# Swaps in a minibinder against a Gemmataceae CoA-binding domain-containing protein

Target: MAQPTIAIIGASADRAKFSNKAIRAYLKAGYTVYPVHPTATTIEGLTVYPNVAALPVSQLDRASLYLPPAIGVTVLPDLAKLQIGELYLNPGADGPEVIAKAQELGLNALQACSLIAAGFHDDPDA

Starting binder: QPRYRKKELIKKLRKIALKEYGDDPEKMAKAEEFLEEMLRINPNYDGLTISEGYLALKMYVGPNF

Predicted starting complex, target first:
Amino acid sequence: MAQPTIAIIGASADRAKFSNKAIRAYLKAGYTVYPVHPTATTIEGLTVYPNVAALPVSQLDRASLYLPPAIGVTVLPDLAKLQIGELYLNPGADGPEVIAKAQELGLNALQACSLIAAGFHDDPDA
Amino acid sequence: QPRYRKKELIKKLRKIALKEYGDDPEKMAKAEEFLEEMLRINPNYDGLTISEGYLALKMYVGPNF
Repeated sequence: MAQPTIAIIGASADRAKFSNKAIRAYLKAGYTVYPVHPTATTIEGLTVYPNVAALPVSQLDRASLYLPPAIGVTVLPDLAKLQIGELYLNPGADGPEVIAKAQELGLNALQACSLIAAGFHDDPDA
Repeated sequence: QPRYRKKELIKKLRKIALKEYGDDPEKMAKAEEFLEEMLRINPNYDGLTISEGYLALKMYVGPNF
């Protein structure tokens, strides 16, 4: 049976960061997790992809954005090339320019926290 | 944990925000922005527990990605 899939865009190896907590939460939730970061190679034992275009899939159940809006808006065209069930614009990543661009590209963007959506409300290892 | 309608959640989270960020005018302004803009009007934040609302508030105020 195929596991649900998520890309964590703006991933971090720093376990104090929200994007790292999301990786660990989604692993616990039984997702195949694809971390995306421009220079890291391994995070939480997972292969890291340098950008969205490098992802080894054409479809994702979820994508979760952990980037400042000025940077996050630039990633959306590549996300629009994939079939994405839900694009989570986490608090602080959900600037008006990101929302507007996501609408323009026809992305199913939700202004919502992907940690809450996974059933977590704090560090998954706490 | 109980789930709250937005009006009550905002009141409870504002108390937490004042306790957490009250000595930092920049962070407190961001907390009020979240409470007044995102939580009040965004259906994706309706019916949250205190812990869930606090998580979203923290992430908005200091998006330590």

All structures and binding outcomes here are predicted, not measured.

## E37R/Y60W

Binder Glu37, in helix 2, has no steady target contact, while Tyr60, in helix 3, rests on target Pro91. Is this mutant affinity-enhancing, affinity-reducing or neutral?

Prediction: Affinity-enhancing, and it becomes the parent sequence. Arg37 forms a salt bridge and a backbone hydrogen bond with target Asp94, and Trp60 covers target Pro91 and Gly92. Turning a negative charge positive beside an aspartate plausibly helps, though the two swaps are not separated here.

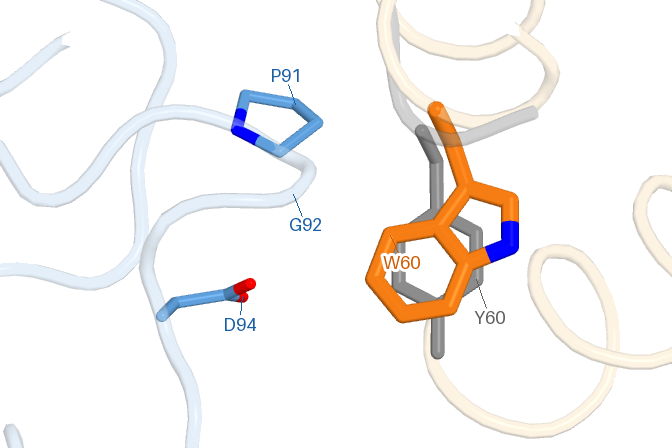
Y60W near target Pro91, Gly92 and Asp94, with the old side chain gray, the new one orange and target residues blue. The close-ups each come from a single predicted structure, whose polar contacts are dashed; a bond that most other predictions lack is treated as absent in the text.

## L48S/S51K

The binder's loop residue Leu48 lies against target Ile116, and Ser51, in helix 3, meets target His121. True or false: this mutant binds less tightly than the parent sequence.

Prediction: True, far less tightly. Lys51 still reaches target His121, but Ser48 makes no lasting contact. The small, polar serine probably leaves a hydrophobic patch uncovered, although lysine may share the blame.

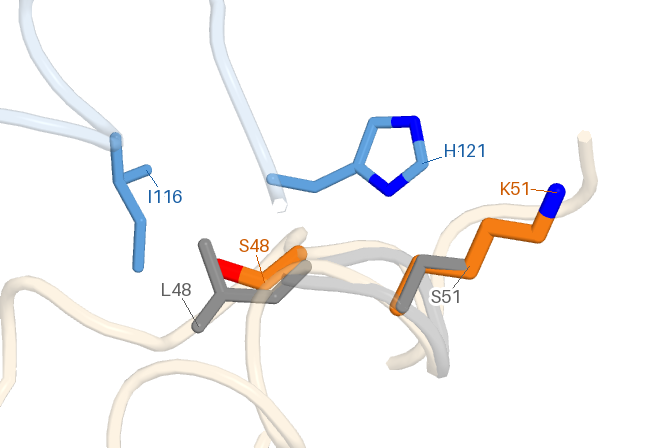
L48S/S51K with target Ile116 and His121.

## Y45F

Binder Tyr45 sits in a loop against target Gln111 and Ala112. After Y45F, how well does the binder bind?

Prediction: Probably much less well, with no reliable bound structure. Only a hydroxyl is removed, and it has no identified hydrogen bond to the target, so the contacts leave this loss unexplained.

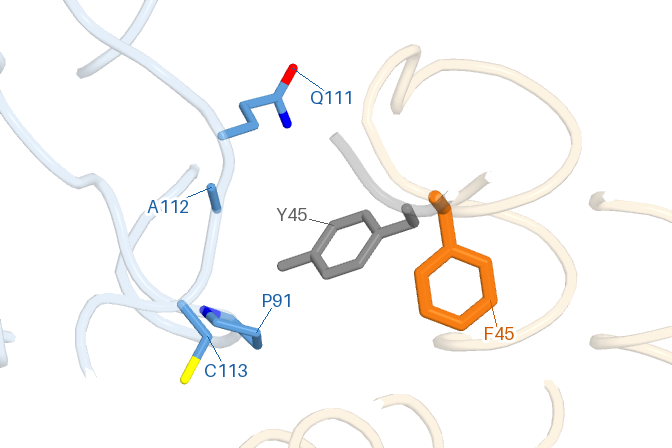
Y45F with target Pro91, Gln111, Ala112 and Cys113.

## S51H/K58A

In helix 3, binder Ser51 touches target His121, and Lys58 grazes target Phe18 and Asp122. Does this pair of swaps weaken or strengthen binding?

Prediction: It weakens binding greatly, and the binder's placement becomes uncertain. Histidine may crowd a spot that suits serine, or the long lysine may be missed.

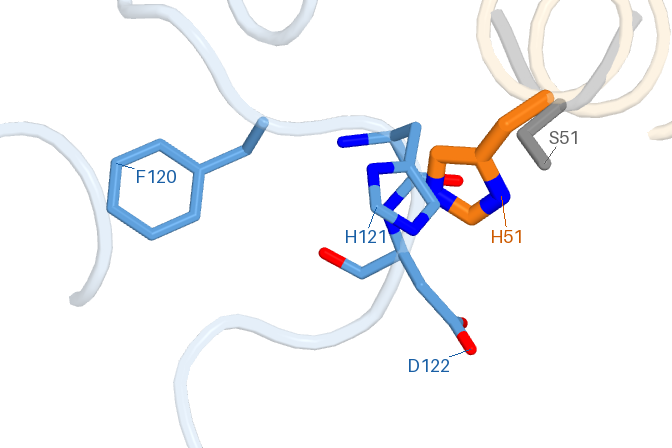
S51H, overlaid on the parent's pose, with target Phe120, His121 and Asp122.

## N44R/F65I

The binder's loop residue Asn44 hydrogen-bonds to the target's Gln111 backbone. Its terminal Phe65 nestles among target Tyr66, Leu67, Pro68, Gly92 and Ala93. How does this mutant compare with the parent sequence in affinity?

Prediction: It falls far short. Arg44 lies along target residues 110 to 112 without that hydrogen bond, and Ile65 loses target Pro68 and Ala93. Isoleucine likely fills the site less fully than a flat ring, but either swap could be responsible.

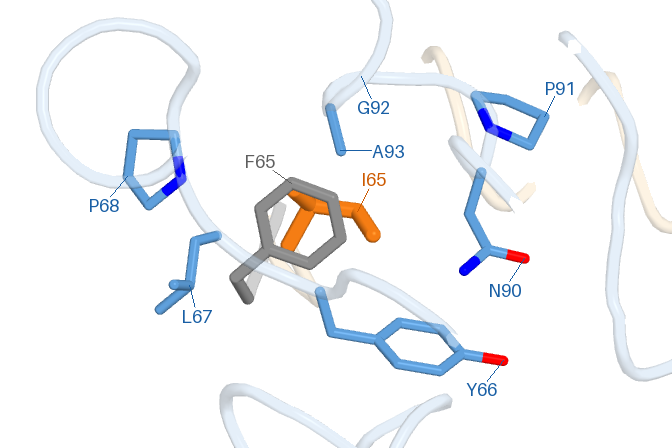
F65I with target Tyr66, Leu67, Pro68 and Asn90 to Ala93.

## F34M/R37Q

In helix 2, binder Phe34 leans on target Pro91, and Arg37 pairs with target Asp94. Is this mutant affinity-enhancing, affinity-reducing or neutral?

Prediction: Strongly affinity-reducing, with no dependable pose. Uncharged glutamine cannot form the salt bridge, and flexible methionine may cover proline less well than a ring does.

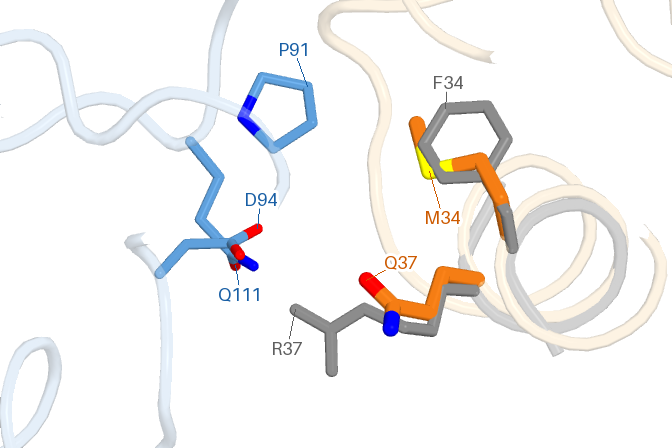
F34M/R37Q with target Pro91, Asp94 and Gln111.

## I41L/F65D

The binder's loop residue Ile41 touches target Gln111, while Phe65 occupies the site around target Tyr66 and Leu67. True or false: this mutant binds less tightly than the parent sequence.

Prediction: True, by a wide margin, and no convincing complex emerges. I41L is conservative, so the likelier cause is placing a charged aspartate in a largely nonpolar site.

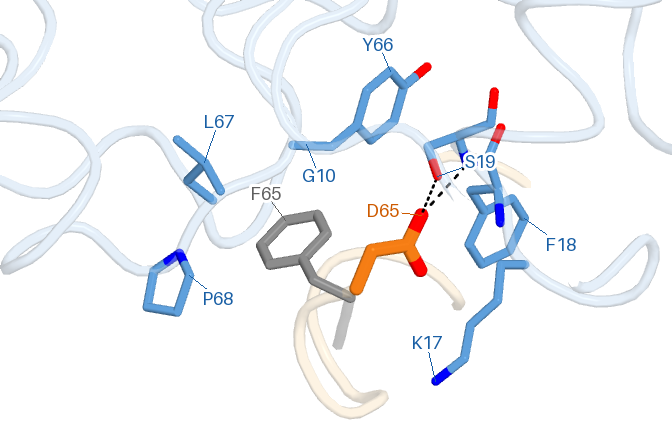
F65D with target residues including Phe18, Tyr66, Leu67 and Pro68.

## G62E

Binder Gly62, in the loop after helix 3, has no consistent target contact. After G62E, how well does the binder bind?

Prediction: Probably better than before, and this mutant is the new parent sequence. Glu62 only brushes target Phe18, but binder Leu55, Lys58 and Asn64 gain contacts with target Cys113, Phe18 and Lys17, respectively. The benefit may be indirect, since replacing glycine can restrain a flexible tail.

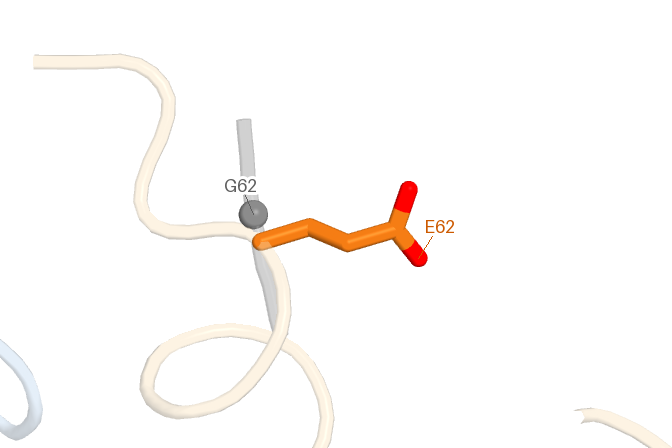
G62E, with no target residue near enough to draw.

## M59Y/W60R

In helix 3, binder Met59 fits among target Phe18, Tyr66, Asn90 and Pro91, and Trp60 covers target Pro91 and Gly92. Do these swaps weaken or strengthen binding?

Prediction: They weaken it sharply, leaving the bound arrangement unresolved. A rigid tyrosine may not fit where methionine bends, and arginine brings charge to a surface that seems to suit rings.

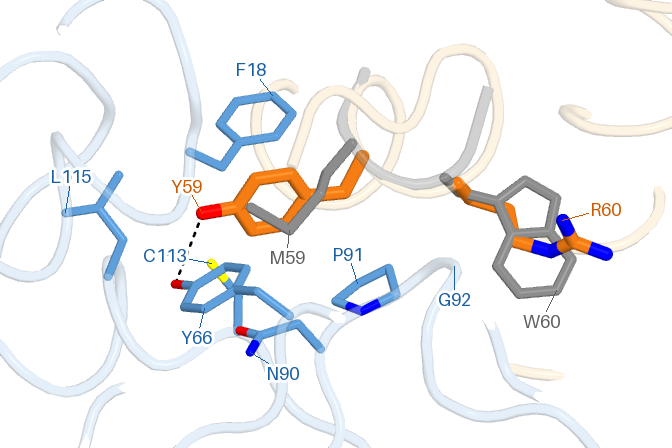
M59Y/W60R with target residues including Phe18, Tyr66, Pro91 and Gly92.

## N44H

Binder Asn44 touches target Gln111 and Ala112 and hydrogen-bonds to the former's backbone. How does the N44H mutant compare with the parent sequence in affinity?

Prediction: It matches closely, and the swap is not kept. His44 touches target Ala112, Cys113 and Ile116 and bonds to the Cys113 backbone. One backbone hydrogen bond apparently stands in for another.

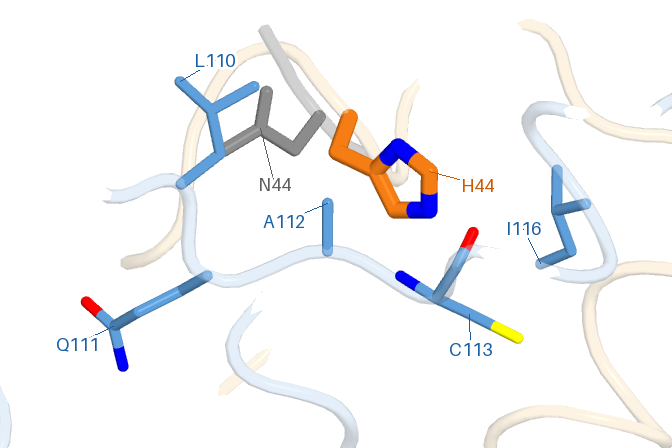
N44H with target Leu110 to Cys113 and Ile116.

## Y54F

Binder Tyr54, in helix 3, makes no steady contact with the target. Is Y54F affinity-enhancing, affinity-reducing or neutral?

Prediction: Neutral, so the parent sequence stays. Phe54 also lies off the interface, which probably makes the hydroxyl dispensable. Binder Lys58 loses its contact with target Phe18 at no evident cost.

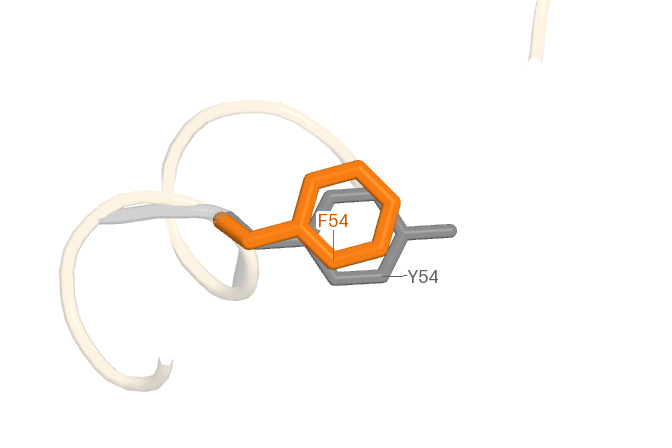
Y54F, with no target residue within drawing range.

## N44V/F65H

Binder Asn44 bonds to the target's Gln111 backbone, and Phe65 sits against target Tyr66, Leu67 and their neighbors. True or false: this mutant binds less tightly than the parent sequence.

Prediction: True, much less tightly. Val44 touches only target Ala112, and its side chain cannot hydrogen-bond. His65 leaves the phenylalanine's site for target Phe18, where it makes a backbone hydrogen bond. A more polar ring seems a poor substitute, though both losses may count.

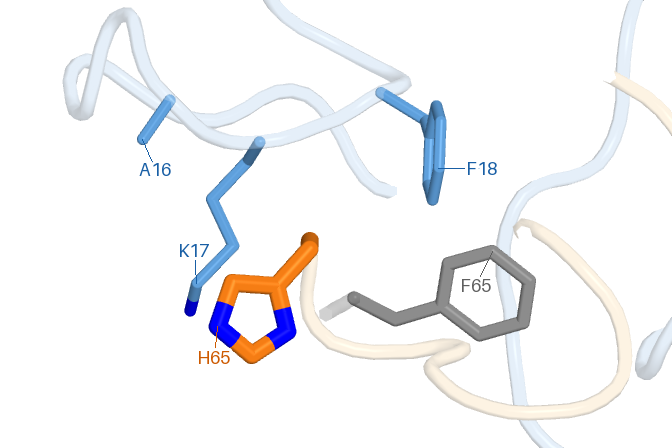
F65H, with the parent overlaid on the mutant's pose, beside target Ala16, Lys17 and Phe18.

## S51Q/M59W

Binder Ser51 meets target His121, and Met59 reaches between target Phe18, Tyr66, Asn90 and Pro91. After these swaps, how well does the binder bind?

Prediction: Probably far less well, with no trustworthy placement. Both side chains grow, so crowding is plausible. It would fit the earlier enlargements at these positions, although none is tested alone.

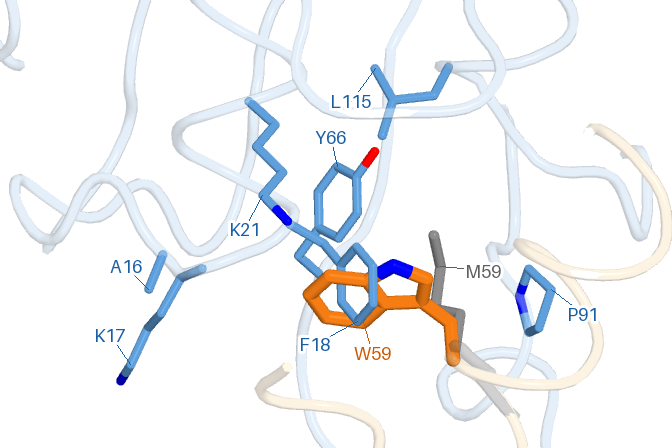
M59W, overlaid on the parent's pose, with target residues including Phe18, Tyr66, Pro91 and Leu115.

## R37T/W60Y

Binder Arg37 pairs with target Asp94, and Trp60 spans target Pro91 and Gly92. Do these swaps weaken or strengthen binding?

Prediction: They weaken it greatly. Thr37 has no steady contact, Tyr60 touches only target Pro91, and binder Phe34 slips off that proline. Short, uncharged threonine cannot replace the salt bridge, which is probably the main loss.

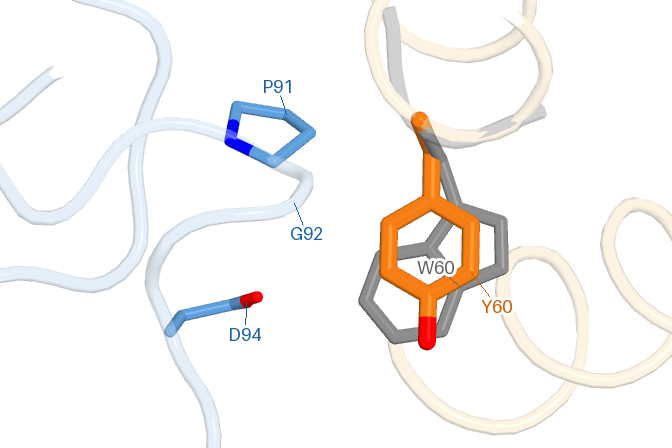
W60Y with target Pro91, Gly92 and Asp94.

## L55I/K58N

In helix 3, binder Leu55 sits among target Phe18, Cys113, Leu115 and His121, while Lys58 lies against target Phe18. How does this mutant compare with the parent sequence in affinity?

Prediction: It falls far short, and no clear binding mode appears. Isoleucine branches closer to the backbone and may fit this hollow poorly, while asparagine lacks lysine's reach. Both also favor helices less.

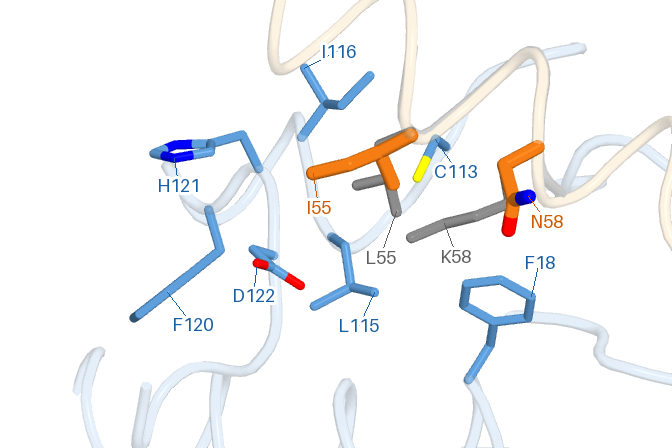
L55I/K58N, overlaid on the parent's pose, with target residues including Phe18, Cys113, Leu115 and His121.

## I16V/W60Y

Binder Ile16, in helix 1, has no regular target contact, and Trp60 covers target Pro91 and Gly92. Is this mutant affinity-enhancing, affinity-reducing or neutral?

Prediction: Affinity-enhancing, and it becomes the parent sequence. Val16 stays off the interface, Tyr60 touches only target Pro91, and binder Phe65 loses a backbone hydrogen bond to target Lys17, so the contacts do not explain the gain. Tyrosine is evidently acceptable at 60, which points to R37T as the problem in R37T/W60Y.

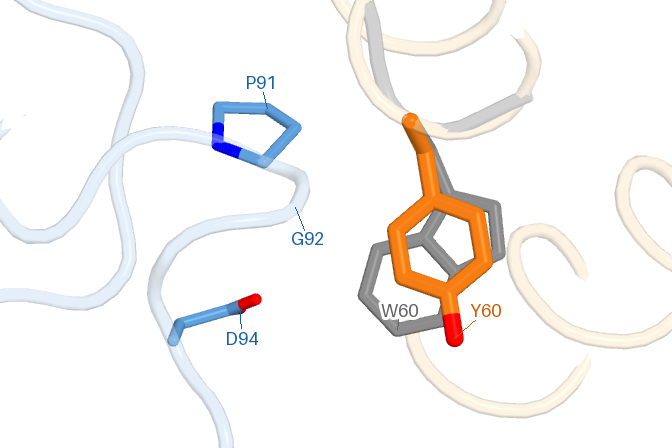
W60Y beside target Pro91, Gly92 and Asp94.

## The best design

Final binder: QPRYRKKELIKKLRKVALKEYGDDPEKMAKAEEFLERMLRINPNYDGLTISEGYLALKMYVEPNF

This design carries I16V/E37R/G62E, with position 60 back to tyrosine. It is predicted to bind far better than the starting binder, with a confidently modelled interface.

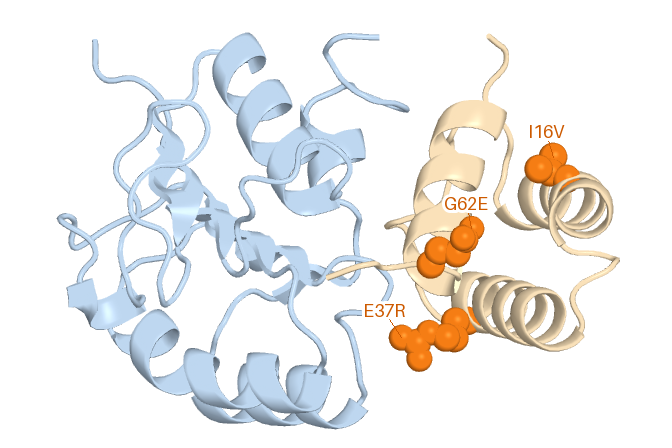
The final complex, with the target pale blue, the binder pale orange and side chains that differ from the start as orange spheres.

## What this target wants

The predictions favor a nonpolar interface supported by a few polar links, though most evidence comes from paired swaps. On the binder, they favor Leu55 and flexible Met59 around target Phe18, Phe65 against target Tyr66 and Leu67, and Leu48 on target Ile116. Target Pro91 suits aromatic rings: Phe34, and tyrosine or tryptophan at 60.

The favored polar links are binder Arg37 to target Asp94, and asparagine or histidine at binder position 44 to the target backbone. Binder Tyr45 is best kept with its hydroxyl, and glutamate is preferred to glycine at 62.

The models argue against removing the positive charge at binder position 37, enlarging 51 or 59, replacing the phenylalanine at 65 with a smaller or more polar residue, and changing Leu55 and Lys58 together.